Mutants of an Antibody Fv Against a GreA/GreB C-Terminal Domain Protein

The target is the transcription elongation factor GreA/GreB C-terminal domain-containing protein from Devosia.

Target sequence: MITSARPLLSRRDHAILTGIATQGGLGSPAYFRQLLEKLQNALVLEVEAIEPELATLGSLVRYRVNGGRAREHLLCLSPQHTDRQQGLSIKSHRGLALLGMAEGQIFAAPASDPEHPEAVELEMVLFQPEADGALVRCDYDRLQRHGT

Starting antibody Fv, heavy chain (H:) and light chain (L:), each numbered sequentially as shown: VH: QVQLVQSGGEVKKPGASVKVSCKASGYNFKSLTLSWVRQAPGQGLEWMGWIVFRKGVTNYEQKFQGRVTMTTDTSTGTAYMELRSLTSDDTAVYYCARMVFLDVGAYGIAGLDVWGQGTTVTVSS VL: DIQLTQSPDSLAVSLGERATINCKSSQSLLIELSPKSNLAWYQQKPGQPPKLLIYWASDRASGVPDRFSGSGSGTDFTLTISSLQAEDVAVYYCQQNSILSQTFGGGTKVDIK

Every structure and every change in binding described here is computed; none has been measured.

1. Q: The first template is the starting design. In CDR-H3, the mutation H:Phe101 to Ala swaps a large aromatic side chain for a methyl group. What happens to predicted binding?

A: Predicted binding is improved, and this mutant becomes the template. Phe101 packs against target Phe127 and Gly133, and its backbone bonds with Ala134 and Val136. Ala101 keeps the Val136 bond and rests on Pro129 and Gly133. Losing an aromatic contact doesn't explain a gain; one inference is that the smaller side chain relieves crowding in the loop.

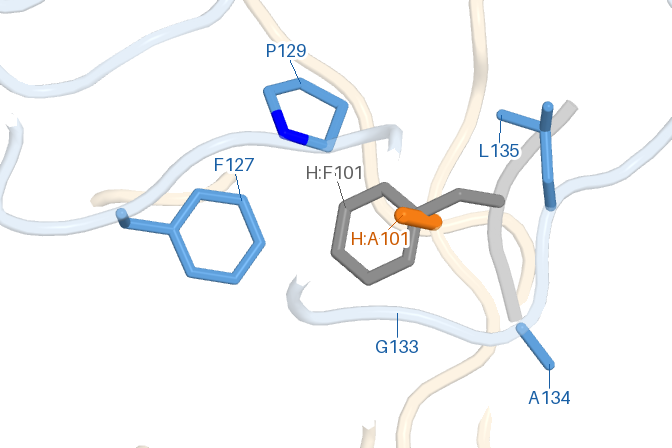
H:Phe101 to Ala, with the old side chain in gray, the new one in orange and target residues, including Phe127, Pro129 and Gly133, in blue. Each close-up shows one of several predicted models, with close polar atoms joined by dashes; some don't hold up in repeat predictions, and the text doesn't count them.

2. Q: Two mutations now come together: H:Asp103 to Ile in CDR-H3, and L:Leu100 to Thr in CDR-L3. Does the pair help?

A: Predicted binding is unchanged, so the template stays. Asp103 uses its side chain to hydrogen-bond the backbone of target Cys138; Ile103 cannot, and packs on Glu130 and Leu135 instead. Leu100 leaves Leu74, Asp83 and Gln86, while Thr100 touches Gln85. The whole binder also shifts in the model, so the two effects can't be separated.

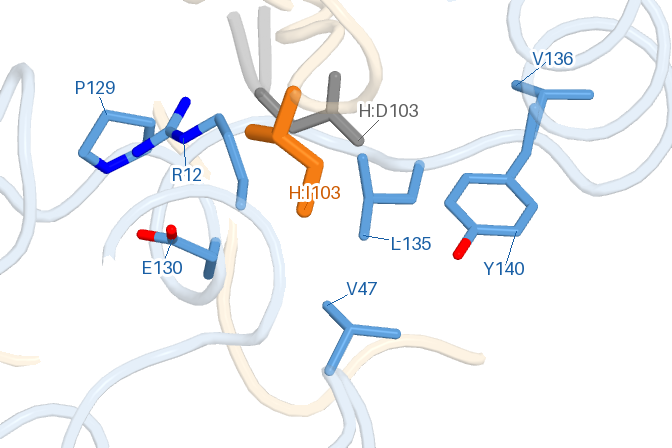
H:Asp103 to Ile, drawn with target Arg12, Glu130, Leu135 and Val136.

3. Q: Further along CDR-H3, the mutation H:Tyr107 to Pro replaces a long, polar aromatic with a compact, rigid residue. Is the tyrosine missed?

A: It doesn't seem to be: predicted binding is unchanged, and the template stays. In this template Tyr107 only grazes target His81, so there is little to lose. Pro107 packs on Leu74, a modest greasy contact that probably makes up for it.

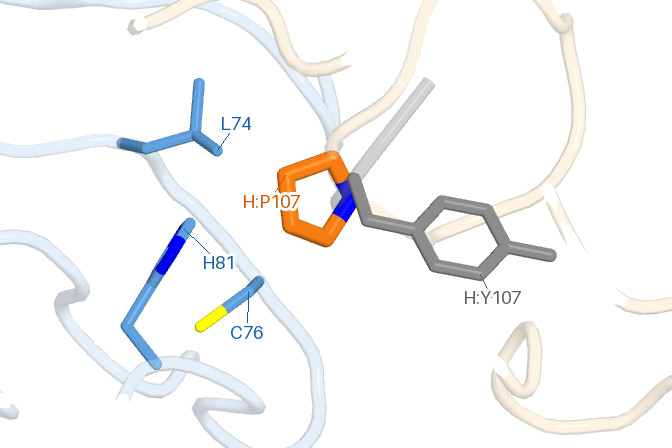
H:Tyr107 to Pro, drawn with target Leu74, Cys76 and His81.

4. Q: H:Leu102 to Phe enlarges a hydrophobic side chain in CDR-H3. Does the extra bulk pay?

A: Not on its own. Predicted binding is unchanged and the template is kept. Leu102 lies loosely near target Arg12 and Pro129, whereas Phe102 packs on Val136. Against that new hydrophobic contact, the neighbouring H:Asp103 loses its backbone bond to Arg12, which may cancel the benefit.

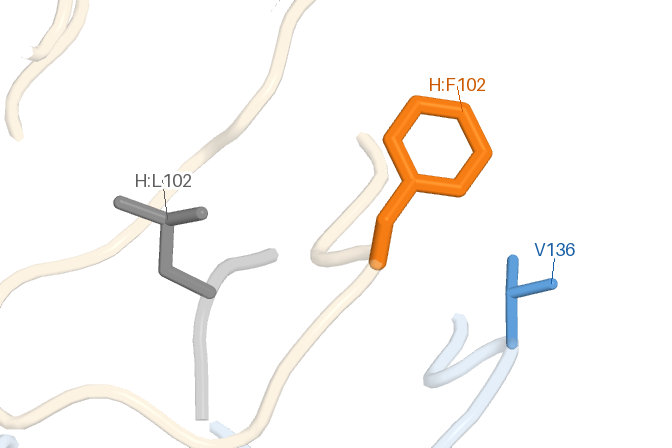
H:Leu102 to Phe, with the old binder laid onto the new pose, beside target Val136.

5. Q: The next mutant carries H:Val57 to Thr in CDR-H2 and H:Asp103 to Ser in CDR-H3. One adds a hydroxyl and the other removes a charge. How does the pair fare?

A: Predicted binding is improved, and the mutant becomes the template. Val57 only packs on target Leu126; Thr57 keeps that packing and adds a side-chain hydrogen bond to the Leu126 backbone. Asp103 gives up its bonds to Arg12 and Cys138, leaving Ser103 with loose contacts. The gain at Thr57 is the likelier source of the improvement, but the mutations weren't tested apart.

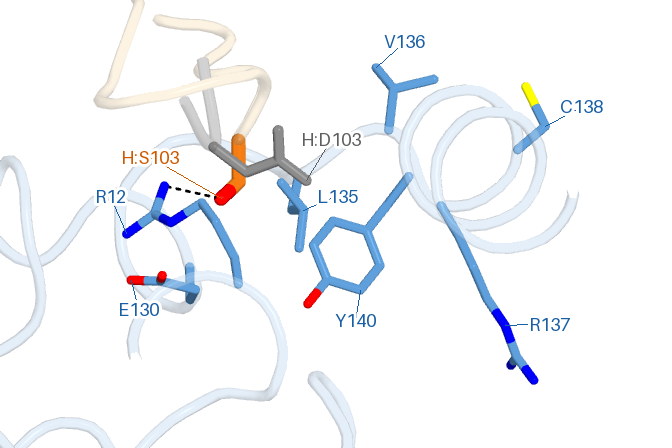
H:Asp103 to Ser, drawn with target Arg12, Glu130, Leu135 and Cys138.

6. Q: H:Leu102 to Met puts a more flexible hydrophobic chain at the CDR-H3 position visited earlier. Does flexibility matter?

A: Predicted binding is unchanged; the template holds. Leu102 now packs on target Val136, and Met102 finds no lasting partner. L:Glu32 also loses a hydrogen bond to Ser78. That so little follows suggests this side chain carries little of the predicted binding.

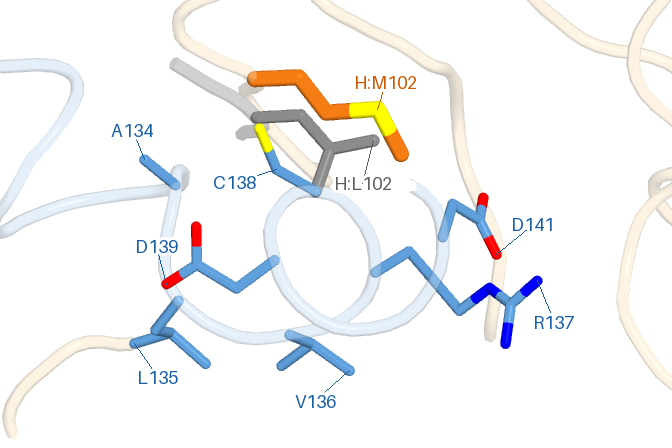
H:Leu102 to Met, drawn with target Leu135, Val136, Arg137 and Cys138.

7. Q: A heavier CDR-H3 residue, H:Gly105 to Thr, arrives with a subtle reshaping in CDR-L1, L:Leu33 to Ile. What is the result?

A: The result is level: predicted binding is unchanged, and the template stays. Gly105 trades a backbone bond to target Arg12 for Thr105 packing on Leu143. At L:33, leucine and isoleucine both pack on Ile16 and Leu77, as expected of two side chains equal in size and greasiness. Salt bridges elsewhere are both gained and lost.

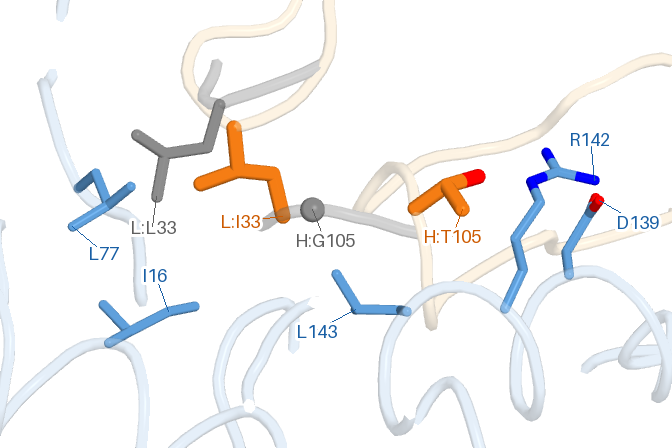
L:Leu33 to Ile and H:Gly105 to Thr, drawn with target Ile16, Leu77 and Leu143.

8. Q: Two side chains are trimmed at once: H:Ser103 to Gly in CDR-H3, and L:Tyr55 to Ala in the light-chain framework. Does predicted binding suffer?

A: No, it is unchanged, though the template isn't replaced. Ser103 touches target residues such as Arg12 and Glu130 only lightly, and Gly103 makes a backbone bond to Arg12. Tyr55 grazes Asp139, a contact Ala55 lacks. Little was being held by either side chain, so little is lost.

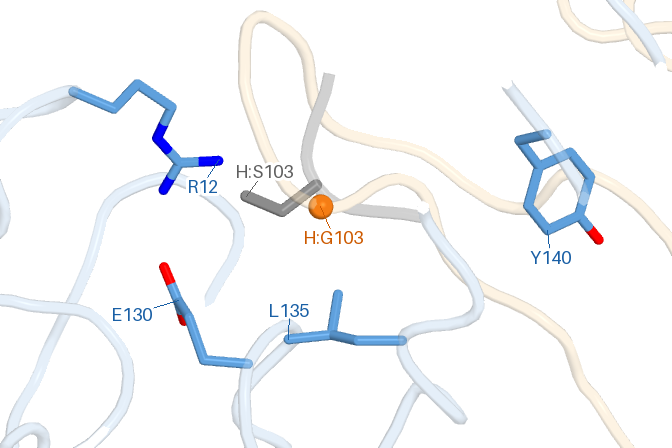
H:Ser103 to Gly, drawn with target Arg12, Glu130, Leu135 and Tyr140.

9. Q: H:Arg54 to Lys, in CDR-H2, keeps the positive charge but changes the group that carries it. Is the swap neutral?

A: It isn't: predicted binding is improved, and the mutant becomes the template. Yet Arg54 has a salt bridge with target Asp132 and contacts with Pro52, while Lys54 has no steady contact at all. The neighbouring H:Lys55 gains a hydrogen bond to the Pro52 backbone, perhaps because Arg54 no longer occupies that spot. The contacts don't fully account for the gain.

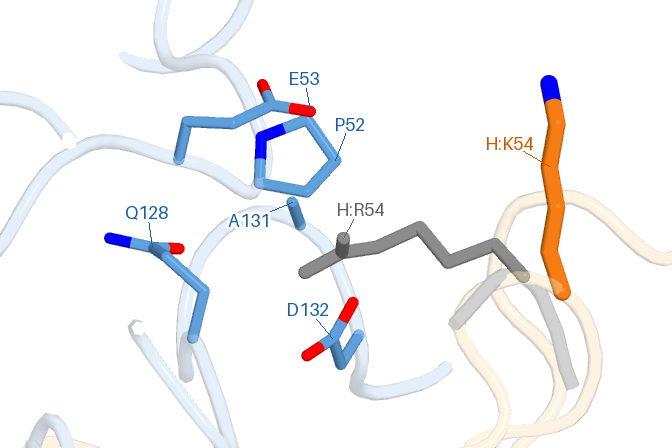
H:Arg54 to Lys, drawn with target Pro52, Gln128 and Asp132.

10. Q: In CDR-L3, L:Leu100 to Glu exchanges a greasy side chain for a negatively charged one. How does the target receive it?

A: Predicted binding is reduced, so the template stands. Leu100 packs on target Leu74 and Gln86; Glu100 stays on Leu74 but moves to Gln85, and the binder shifts as a whole. A likely reason is charge: the residue sits near a greasy leucine and close to the acidic Asp83.

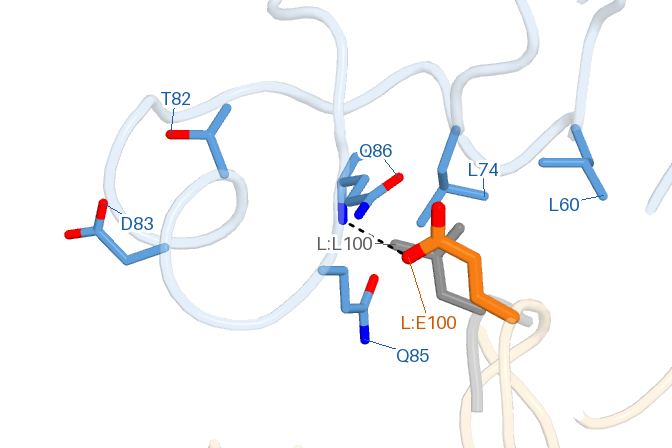
L:Leu100 to Glu, drawn with target Leu74, Asp83, Gln85 and Gln86.

11. Q: Three heavy-chain mutations are combined: H:Ser31 to Lys in CDR-H1, with H:Leu102 to Phe and H:Tyr107 to Pro in CDR-H3. The last two have each been seen alone. What does the trio do?

A: Predicted binding is improved, and the mutant becomes the template. Lys31 forms a backbone-backbone bond with target Ala134, where Ser31 had only light contacts. Phe102 remains as loosely placed as Leu102. Pro107 exchanges Leu57 and Cys76 for Arg12, Leu57, Gly58 and Pro129, and H:Lys55 gains a salt bridge with Asp132. Since the two CDR-H3 mutations were neutral alone in an earlier template, Lys31 or the combination may matter, but no mutant isolates it.

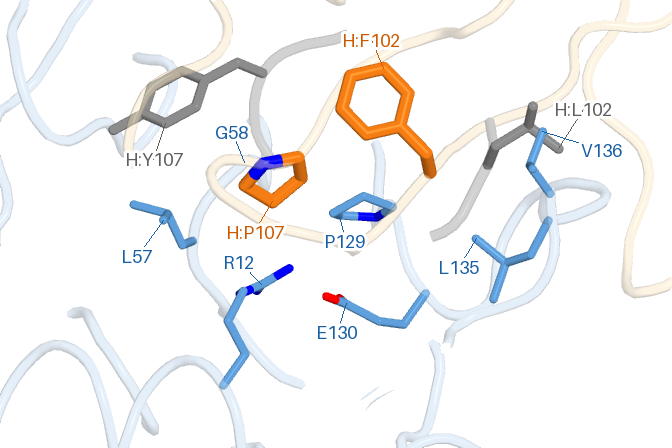
H:Tyr107 to Pro and H:Leu102 to Phe, drawn with target Arg12, Leu57, Gly58, Pro129 and Val136.

12. Q: H:Gly105 to Glu places a long acidic side chain in CDR-H3. Can the loop take it?

A: Poorly: predicted binding is reduced, and the template stays. Gly105 lies lightly against target Arg12 and Leu143, and Glu105 merely grazes Arg12, with no salt bridge formed. Elsewhere H:Lys55 loses its salt bridge with Asp132 and H:Val100 its packing on Ala134. Those distant losses may explain the drop better than anything at position 105.

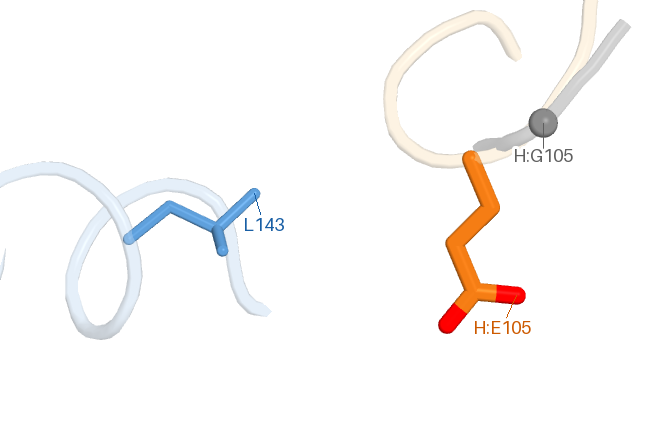
H:Gly105 to Glu, drawn with target Leu143.

13. Q: This mutant combines H:Lys55 to Asn in CDR-H2, H:Ala106 to Tyr in CDR-H3 and L:Leu100 to Ile in CDR-L3. What becomes of predicted binding?

A: It is greatly reduced, and the template stays. Lys55 bonds to the backbones of target Pro52 and Val125 and pairs with Asp132; Asn55 has no positive charge with which to keep that salt bridge. Ala106 barely meets Leu57, and Leu100 packs on Leu74 and Gln86. The mutant's model is too uncertain to read new contacts from, so losing Lys55 is a plausible cause, not an isolated one.

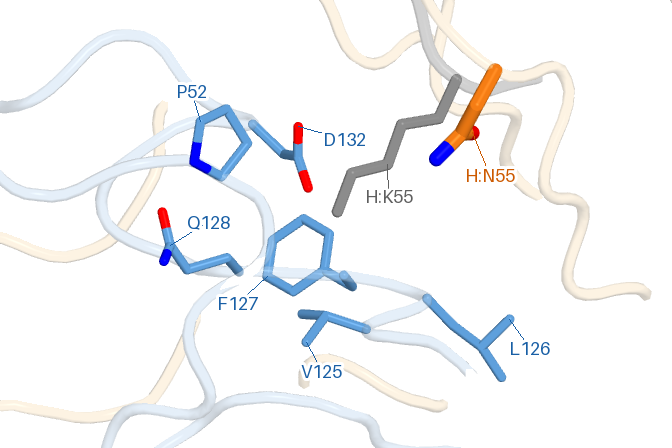
H:Lys55 to Asn, drawn with target Pro52, Val125 and Asp132.

14. Q: L:Leu100 to Gln, in CDR-L3, is polar like the earlier glutamate and nearly its size, but uncharged. Does it behave the same way?

A: It behaves better: predicted binding is unchanged, although the template isn't replaced. Leu100 packs on target Leu74 and Gln86, while Gln100 packs on Gln85. Set beside the glutamate mutant, this suggests that negative charge, more than polarity, is the problem here, with the caution that the two templates differ.

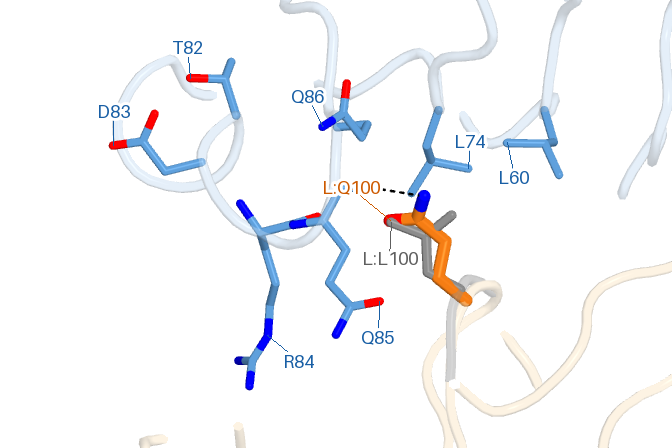
L:Leu100 to Gln, drawn with target Leu74, Asp83, Gln85 and Gln86.

15. Q: H:Val104 to Gly strips a side chain from CDR-H3, while L:Gln102 to Ile makes a CDR-L3 residue greasy. What follows?

A: Predicted binding is reduced, and the template stays. Val104 lightly touches target Arg137, Cys138 and Asp139; Gly104 only grazes Tyr140. L:102 has no steady contact before or after. The H:Lys55 salt bridge with Asp132 and the packing of H:Val100 and H:Ile109 are also lost. Glycine's flexibility may loosen the loop, but the pair was not separated.

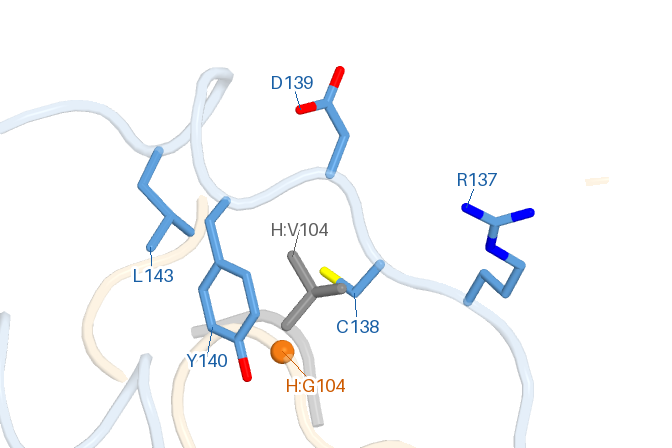
H:Val104 to Gly, drawn with target Arg137, Cys138, Asp139 and Tyr140.

The best design is the three-mutation mutant of the eleventh trial, whose predicted binding is greatly improved over the start: VH: QVQLVQSGGEVKKPGASVKVSCKASGYNFKKLTLSWVRQAPGQGLEWMGWIVFKKGTTNYEQKFQGRVTMTTDTSTGTAYMELRSLTSDDTAVYYCARMVAFSVGAPGIAGLDVWGQGTTVTVSS VL: DIQLTQSPDSLAVSLGERATINCKSSQSLLIELSPKSNLAWYQQKPGQPPKLLIYWASDRASGVPDRFSGSGSGTDFTLTISSLQAEDVAVYYCQQNSILSQTFGGGTKVDIK

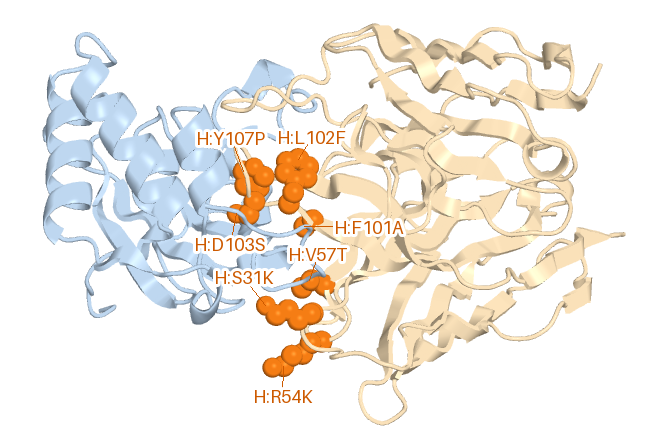
The whole final complex, with the target in pale blue, the binder in pale orange and side chains that differ from the start as orange spheres.

What does this target want from a binder? The predictions favor a heavy chain laid along the strand and loop from target Met124 to Val136. In CDR-H2, position 55 appears to need a long, positive side chain to reach Asp132 and the backbones of Pro52 and Val125, though its loss was tested only alongside other changes. Position 57 suits a small side chain that both packs and hydrogen-bonds, as threonine does at Leu126. At 54, lysine is favored over arginine, for reasons the contacts leave unclear.

In CDR-H3, a small residue is favored at 101, where the backbone does the bonding. Positions 102 and 103 tolerate several side chains, and proline is acceptable at 107. Glutamate at 105 is best avoided, and glycine at 104 is suspect. Lysine at 31 in CDR-H1 is promising but untested alone.

On the light chain, L:Leu33 and L:Ile99 fill a greasy patch around target Ile16, Leu77, Leu74 and Phe127, and isoleucine seems to serve equally well at 33. Position 100 accepts leucine or glutamine, but a negative charge near Asp83 should be avoided.